Mutating a nanobody against a DUF5666 domain

Target, a DUF5666 domain-containing protein from Verrucomicrobiota: MNLIYGEIVEVEVEDGMRFGNVTVSGAMKKVSLDLVQDVKKGDKVLLCDGVAIAKSNDSQITNFGNHVLGDSR

Starting binder, a nanobody (VHH): QVQLVESGGGLVQAGGSLRLSCAASGSDKIFNTMGWYRQAPGKQREVVATSFSPDFFIYADSVKGRFTISRDNDKNTVDLQMNNLKPEDTADYYCRATDLLPGWIQIFYWGQGTQVTVSS

Modelled complex:
């Protein structure tokens, strides 16, 4: 299981399934978009084994340490 | 050659439960993903749940809290426990396994499907 970030260049549909052409470390790769919603050109996605599993900009609250000041924890 | 065989489908009343099973044969490999898709009449095929490992799973929003995927790499199986079934869960359910080859070339293997009907 390999986790890496990529950036969406183009979204396409093949045989009823959504795929993305993404840049990963300077190379173009084709990845599955089955598990993510509303991705578009320019979005950064977290990839696991050629499958996008999350958008990096909004979906990682627990790993980002999202704290609300004045809230009891 | 790889074959995926689903079982466990059937007719159940709303609120009931079913357990689907999928066994892979014809290969000793551990697939990159194993998961479940479904297709209702007149609708596009959609993901239900995907397993990347025995302890990493991602679910469609519509089934979270009701369905549980499990994967056993030793038996090369993936199961789907479906609880609190609703009429909108009625569909053909397909097992899928994925190999990721060099160059990120994805090879998909599909089962024949098993029908789940949830009566109101």
């Amino acid at each position: 299981m390999n986790l890496i970030y990529g950036e969406i260049v183009e979204v396409e549909v093949e045989d009823g399934m959504r795929f993305g052409n993404v840049t990963v470390s300077g190379a173009m790769k084709k990845v599955s978009l089955d598990l993510v919603q509303d991705v578009k050109k320019g979005d950064k996605v977290l990839l696991c084994d050629g499958v996008a599993i999350a958008k990096s900009n909004d979906s990682q609250i627990t790993n980002f340490g999202n704290h609300v000041l004045g809230d009891s924890r | 050659q790889v074959q995926l065989v689903e079982s466990g489908g059937g007719l159940v009343q709303a609120g009931g439960s079913l357990r689907l099973s999928c066994a892979a044969s014809g290969s000793d490999k551990i697939f990159n993903t194993m998961g479940w898709y479904r297709q209702a009449p007149g609708k596009q095929r959609e993901v239900v749940a995907t397993s990347f490992s025995p302890d990493f799973f991602i679910y469609a929003d519509s089934v979270k809290g009701r369905f549980t995927i499990s994967r056993d790499n030793d038996k090369n199986t993936v199961d789907l426990q479906m609880n609190n079934l609703k009429p909108e869960d009625t569909a053909d359910y397909y097992c899928r396994a994925t190999d990721l080859l060099p160059g990120w070339i994805q090879i998909f293997y599909w089962g024949q499907g098993t029908q789940v009907t949830v009566s109101s």

The target site combines strand residues, including Phe19, Lys29, Val31, Cys48, Val51 and Ile53, with loop residues such as Met1, Asp34, Leu35, Asp49 and Gly50. The binder approaches through its CDR2 and CDR3 loops and nearby framework. Numbering is sequential along each chain, rather than by an antibody scheme.

Every structure and effect on binding here is a computational judgment, not a measurement. Each variant mutates the reference, meaning the best binder so far, and is compared with it.

1. Problem: If we mutate arginine 96 to tyrosine and phenylalanine 108 to tyrosine, should we expect improvement? Solution: No, expect a large decline. In the reference, these CDR3 residues form a salt bridge with target Asp34 and lie against target Met17 and Phe19, respectively. The variant cannot be placed reliably. Losing the charge pair is a plausible cause, though the added hydroxyl at 108 may contribute.

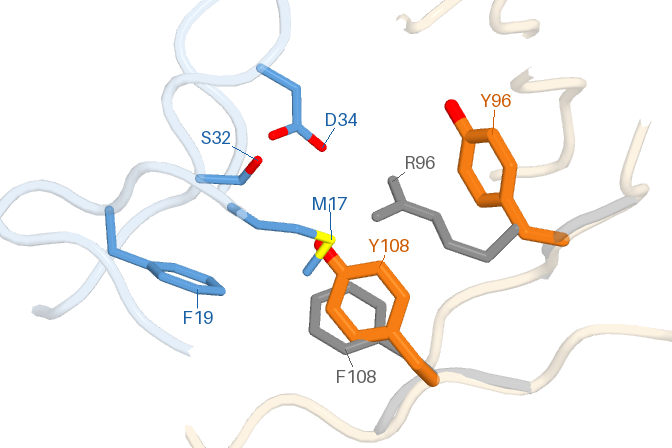
Tyr96 and Tyr108 overlaid on the earlier pose near target Met17, Phe19 and Asp34, with old side chains gray, new ones orange and target residues blue. Each close-up shows one of several predicted models, with close polar atoms joined by dashes; only those that persist from model to model count as bonds in the text.

2. Problem: Following leucine 100 to alanine and phenylalanine 108 to isoleucine, how does binding compare? Solution: It is predicted to be much worse. In CDR3, Leu100 covers target Asp49 and Gly50, while Phe108 meets target Met17 and Phe19. Both replacements offer less nonpolar surface, which may explain why no dependable complex emerges.

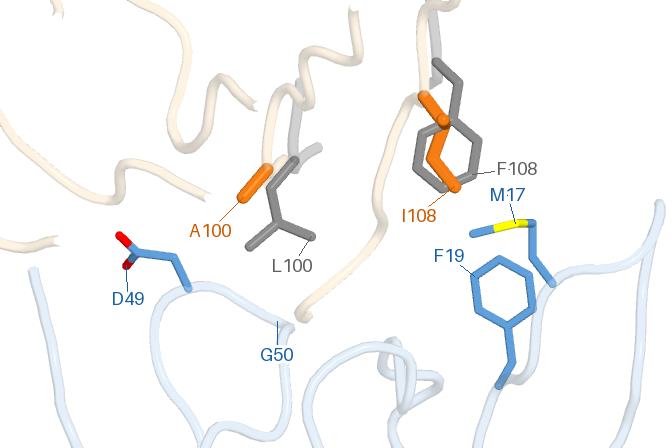
Ala100 and Ile108 with target Met17, Phe19, Asp49 and Gly50.

3. Problem: Asparagine 32 to leucine with arginine 96 to leucine: good idea or bad for binding? Solution: Bad; predicted binding drops sharply. Asn32 in CDR1 only grazes target Asp49, whereas Arg96 pairs with target Asp34. Leucine cannot supply that charge, the likelier reason the variant's position becomes uncertain.

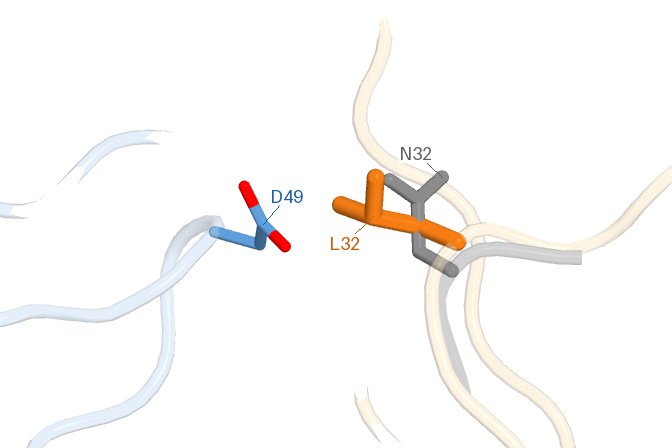
Leu32 with target Asp49.

4. Problem: Predict the effect of glycine 103 to glutamate and glutamine 106 to methionine on complex formation. Solution: It is predicted to be favored. In CDR3, Glu103 turns a glancing contact with target Lys29 into a salt bridge. Met106 trades a hydrogen bond to the backbone of target Gly50 for packing against that residue. The new charge pair is an attractive explanation, but neither mutation is tested alone. This variant becomes the reference.

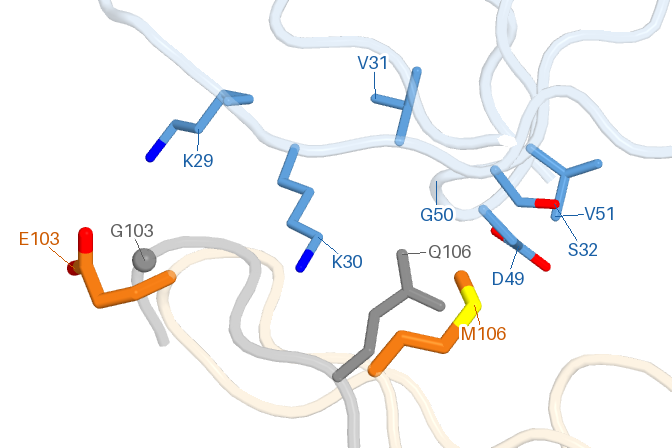
Glu103 and Met106 with target Lys29, Val31 and Gly50.

5. Problem: Is the variant with phenylalanine 56 to lysine and glutamate 103 to aspartate stronger or weaker? Solution: Weaker, by prediction. Asp103 keeps the bridge to target Lys29. In CDR2, Lys56 retains target Met1 but exchanges target Ile53 and Leu69 for Phe64 and His67, while binder Ile58 also reaches target Phe64. A charged chain probably suits this nonpolar patch less than a ring does.

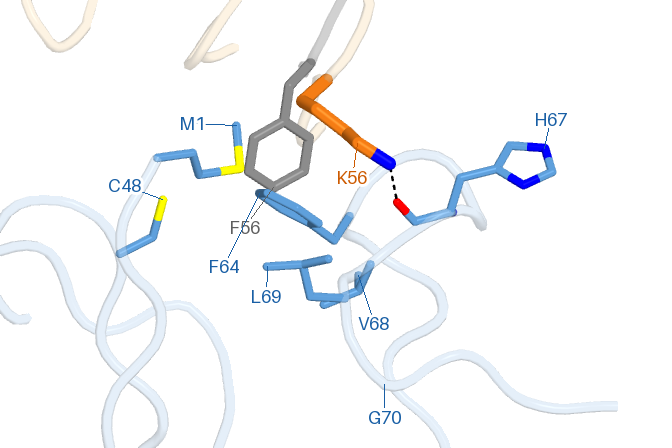
Lys56 with target Met1, Phe64, His67 and Leu69.

6. Problem: Should we expect improvement from phenylalanine 56 to leucine and arginine 96 to glycine? Solution: No, expect a steep decline, with no trustworthy binding geometry. The mutations remove both the ring against target Met1, Ile53 and Leu69 and the bridge to target Asp34. Either loss could be responsible.

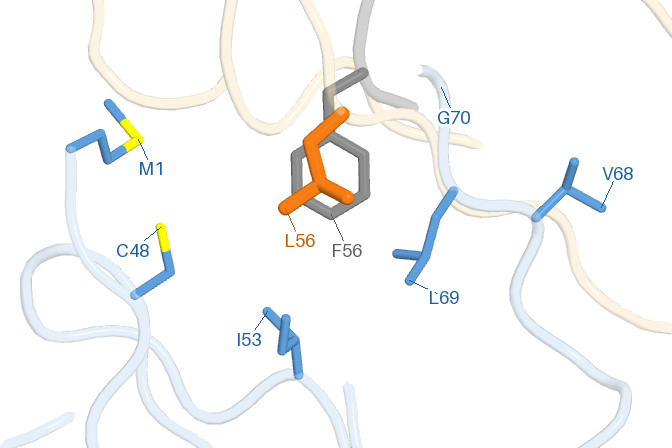
Leu56 with target Met1, Ile53 and Leu69.

7. Problem: After phenylalanine 52 to tyrosine, how does the binder compare? Solution: It is predicted to bind far worse, and its placement is unreliable. Phe52 in CDR2 nestles among target Leu35, Cys48, Val51 and Ile53. Tyrosine adds only a hydroxyl, suggesting that this hydrophobic patch lacks room or a hydrogen-bond partner for it.

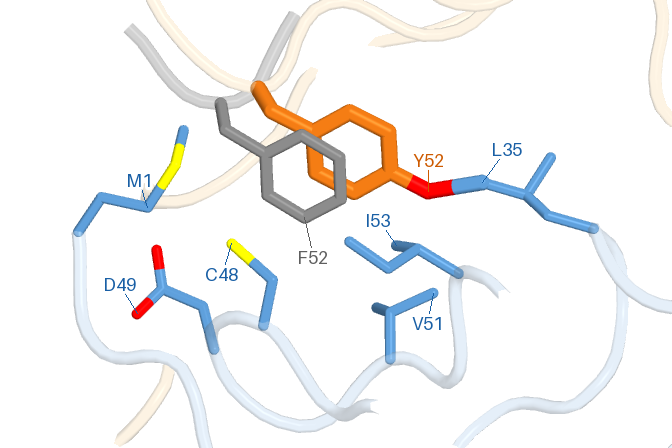
Tyr52 with target Leu35, Cys48, Val51 and Ile53.

8. Problem: Is aspartate 99 to glutamate a good or bad idea? Solution: Neither; predicted binding holds steady. This CDR3 position has no lasting target contact with either acid, so the extra length seems immaterial. The reference keeps Asp99.

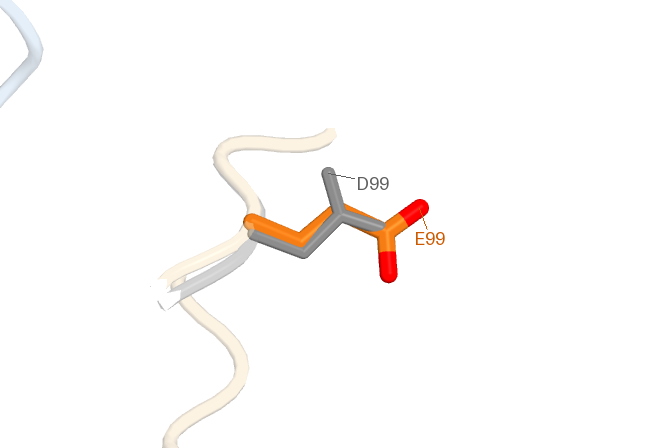
Aspartate 99 to glutamate, with no target residue close enough to draw.

9. Problem: What do glutamate 103 to glycine and methionine 106 to tryptophan do to complex formation? Solution: It is predicted to be strongly disfavored, with no convincing arrangement. The bridge to target Lys29 is removed, and a bulky ring replaces the flexible chain against target Gly50. The starting binder docks with Gly103, so crowding by Trp106 is a reasonable suspicion.

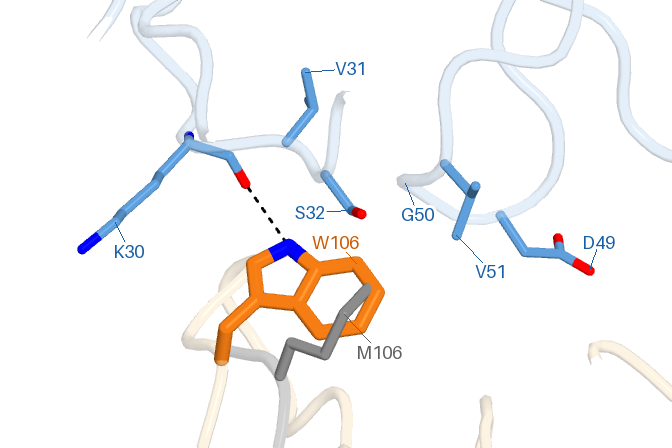
Trp106 with target Val31, Asp49 and Gly50.

10. Problem: Does phenylalanine 57 to leucine give a stronger or weaker binder? Solution: Neither, it is predicted to be about on par. Phe57 in CDR2 brushes target Asp71 and Ser72, and leucine brushes only Asp71. The ring apparently adds little, and the reference is unchanged.

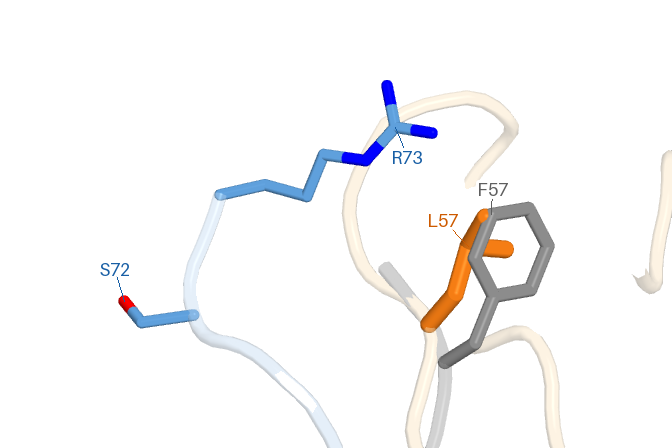
Leu57 with target Ser72 and Arg73.

11. Problem: If we introduce threonine 50 to aspartate and aspartate 55 to tyrosine, should binding improve? Solution: No, expect a large decline. In CDR2, position 55 makes no sustained target contact either way. Asp50 still meets target Leu35, but binder framework Tyr37 loses its hydrogen bond to target Asp34. A negative charge beside a leucine, and near another acid, plausibly unsettles this region.

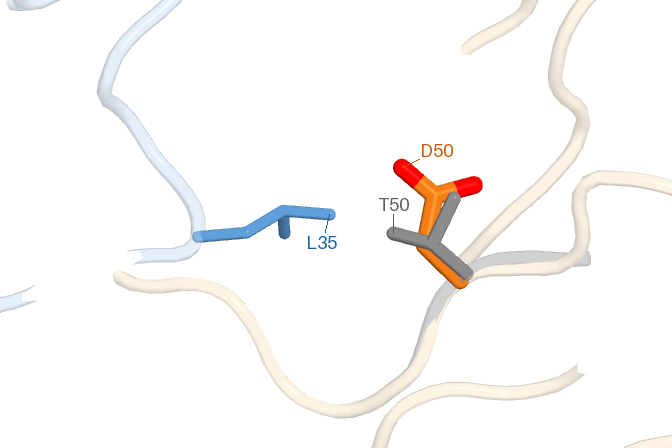
Asp50 with target Leu35.

12. Problem: Following aspartate 28 to asparagine and phenylalanine 57 to asparagine, how does binding compare? Solution: It is predicted to be better. Position 28 in CDR1 has no stable target contact before or after, and Asn57 gives up the faint contacts with target Asp71 and Ser72. The contacts do not explain the gain. Both mutations enter the reference.

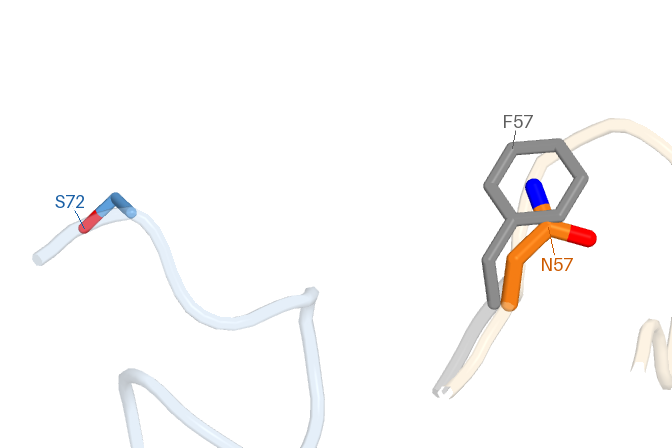
Asn57 with target Ser72.

13. Problem: Threonine 50 to serine with phenylalanine 56 to leucine: good idea or bad? Solution: Bad; predicted affinity falls a long way. Ser50 still touches target Leu35, though without threonine's methyl group. Leu56 keeps target Met1 and Cys48 but loses Ile53. Thinner hydrophobic packing at either position could account for the drop.

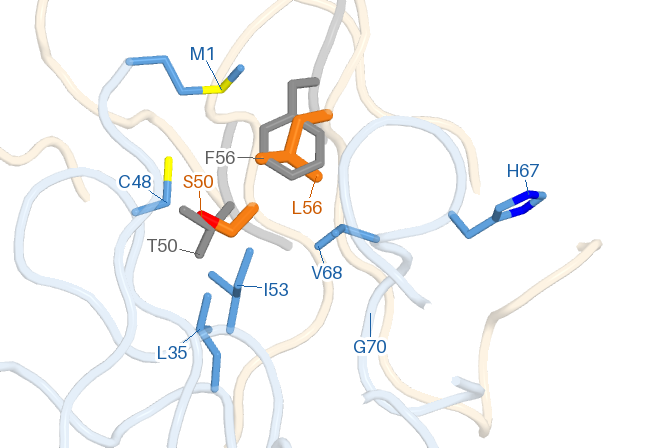
Ser50 and Leu56 with target Met1, Leu35, Cys48 and Ile53.

14. Problem: Predict the effect of phenylalanine 52 to tyrosine and phenylalanine 56 to tryptophan. Solution: Complex formation is predicted to be strongly disfavored, and no clear docking emerges. The original rings share target Cys48 and Ile53, and both replacements are larger and more polar. Tyr52 alone causes a large predicted loss in variant 7, so we learn little about Trp56.

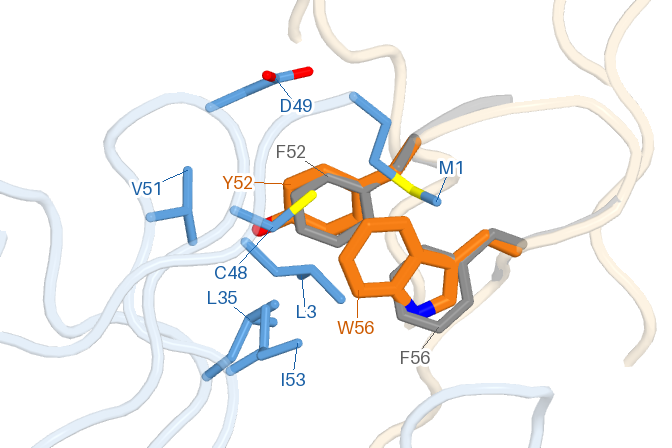
Tyr52 and Trp56 overlaid on the earlier pose near target Met1, Leu35, Cys48 and Ile53.

15. Problem: Is the phenylalanine 56 to valine variant stronger or weaker? Solution: Much weaker, by prediction. Valine keeps target Met1 and picks up Val68, but loses Cys48 and Ile53. This single mutation suggests that being nonpolar is not enough here: the side chain also needs the ring's reach.

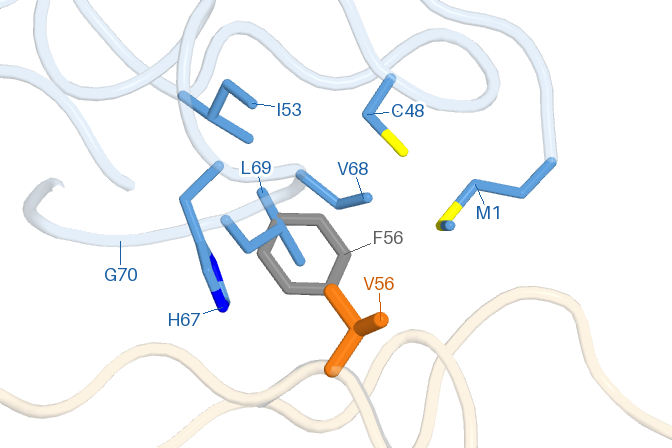
Val56 with target Met1, Cys48, Ile53 and Val68.

16. Problem: Should aspartate 99 to glutamate improve the current reference? Solution: No, expect no meaningful change. As in variant 8, neither acid engages the target consistently, and Asp99 stays.

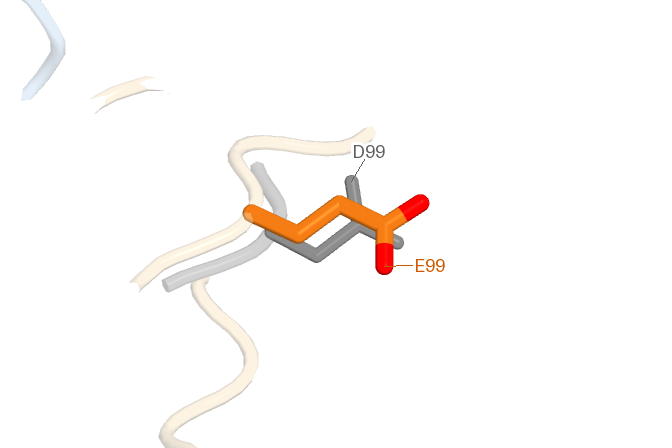
Glu99 in place of aspartate, with no target residue near enough to show.

17. Problem: Following threonine 50 to isoleucine, how does the binder compare? Solution: It is predicted to bind better. Isoleucine keeps the contact with target Leu35, and binder framework Val47 now also meets target Asp34. Replacing a hydroxyl with hydrocarbon probably suits the leucine, consistent with the declines of the variants carrying aspartate or serine here. Ile50 joins the reference.

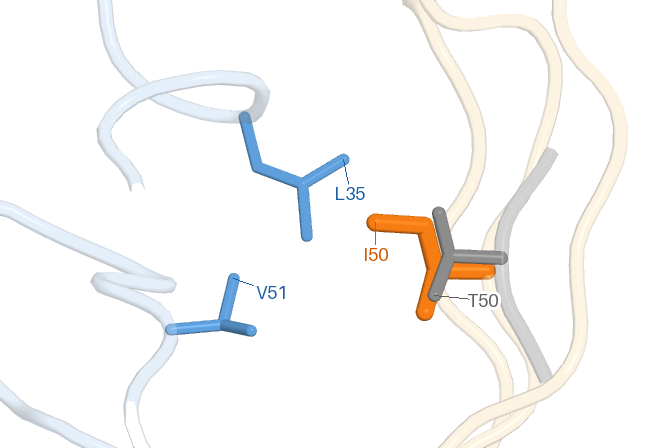
Ile50 with target Leu35 and Val51.

18. Problem: Are serine 53 to proline and tyrosine 59 to leucine good or bad for binding? Solution: Bad; predicted binding drops. In CDR2, Pro53 gains slight contact with target Met1 and Asp49, while Leu59 loses a marginal one with target Asp71. These shifts explain little, although proline might distort the loop bearing binder Phe52 and Phe56.

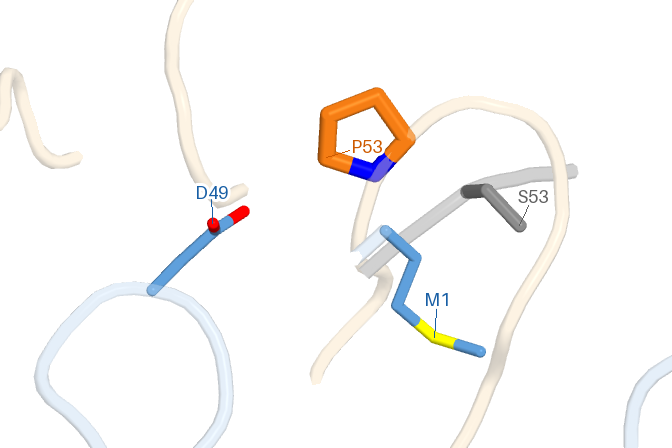
Pro53 with target Met1 and Asp49.

19. Problem: Predict the effect of asparagine 32 to glutamine and leucine 100 to methionine. Solution: Complex formation is predicted to be disfavored. Both positions rest against target Asp49 before and after, and binder Met106 gains contact with target Val31. The contacts leave the decline unexplained, though longer, more flexible chains may cost more to hold still.

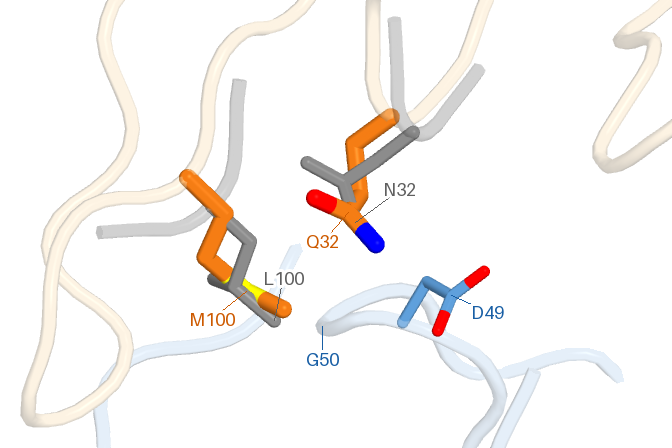
Gln32 and Met100 with target Asp49 and Gly50.

The best design overall is variant 17, which carries Asn28, Ile50, Asn57, Glu103 and Met106. It is predicted to bind far better than the starting nanobody, through a confidently modelled interface.

Final binder: QVQLVESGGGLVQAGGSLRLSCAASGSNKIFNTMGWYRQAPGKQREVVAISFSPDFNIYADSVKGRFTISRDNDKNTVDLQMNNLKPEDTADYYCRATDLLPEWIMIFYWGQGTQVTVSS

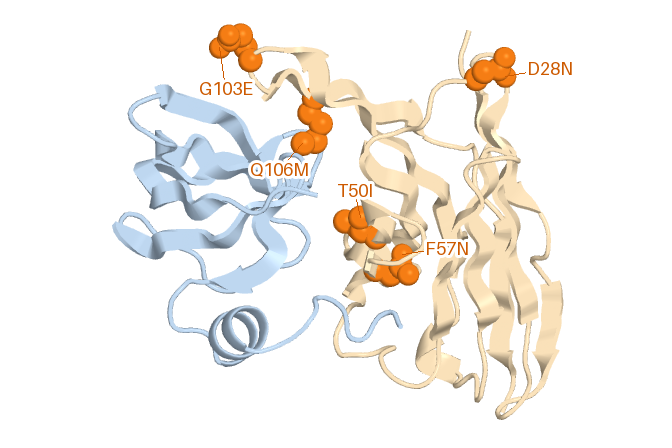
The whole final complex, with the target pale blue, the binder pale orange and side chains that differ from the start as orange spheres.

What does this target want? The predictions favor hydrophobic cover over target Leu35, Cys48, Val51 and Ile53, supplied by binder Phe52, Phe56, Ile50 and Ile58. Single mutations support phenylalanine at 52 and 56 and isoleucine at 50. Binder Trp104, never mutated, spreads across another largely nonpolar patch including target Ile4, Val24, Val31 and Leu47.

The favored design also matches charges, with binder Arg96 opposite target Asp34 and binder Glu103 opposite target Lys29. Binder Tyr37 adds a hydrogen bond to that aspartate, while Leu100, Met106 and Phe108 cover target Asp49, Gly50 and Phe19, respectively. Binder positions 57 and 99 appear more tolerant.

The predictions argue against a hydroxyl on the ring at binder position 52 and a small side chain at 56. With less certainty, since these come from paired mutations, they also discourage removing Arg96, placing a charge at 50 or 56, and putting a bulky ring at 106.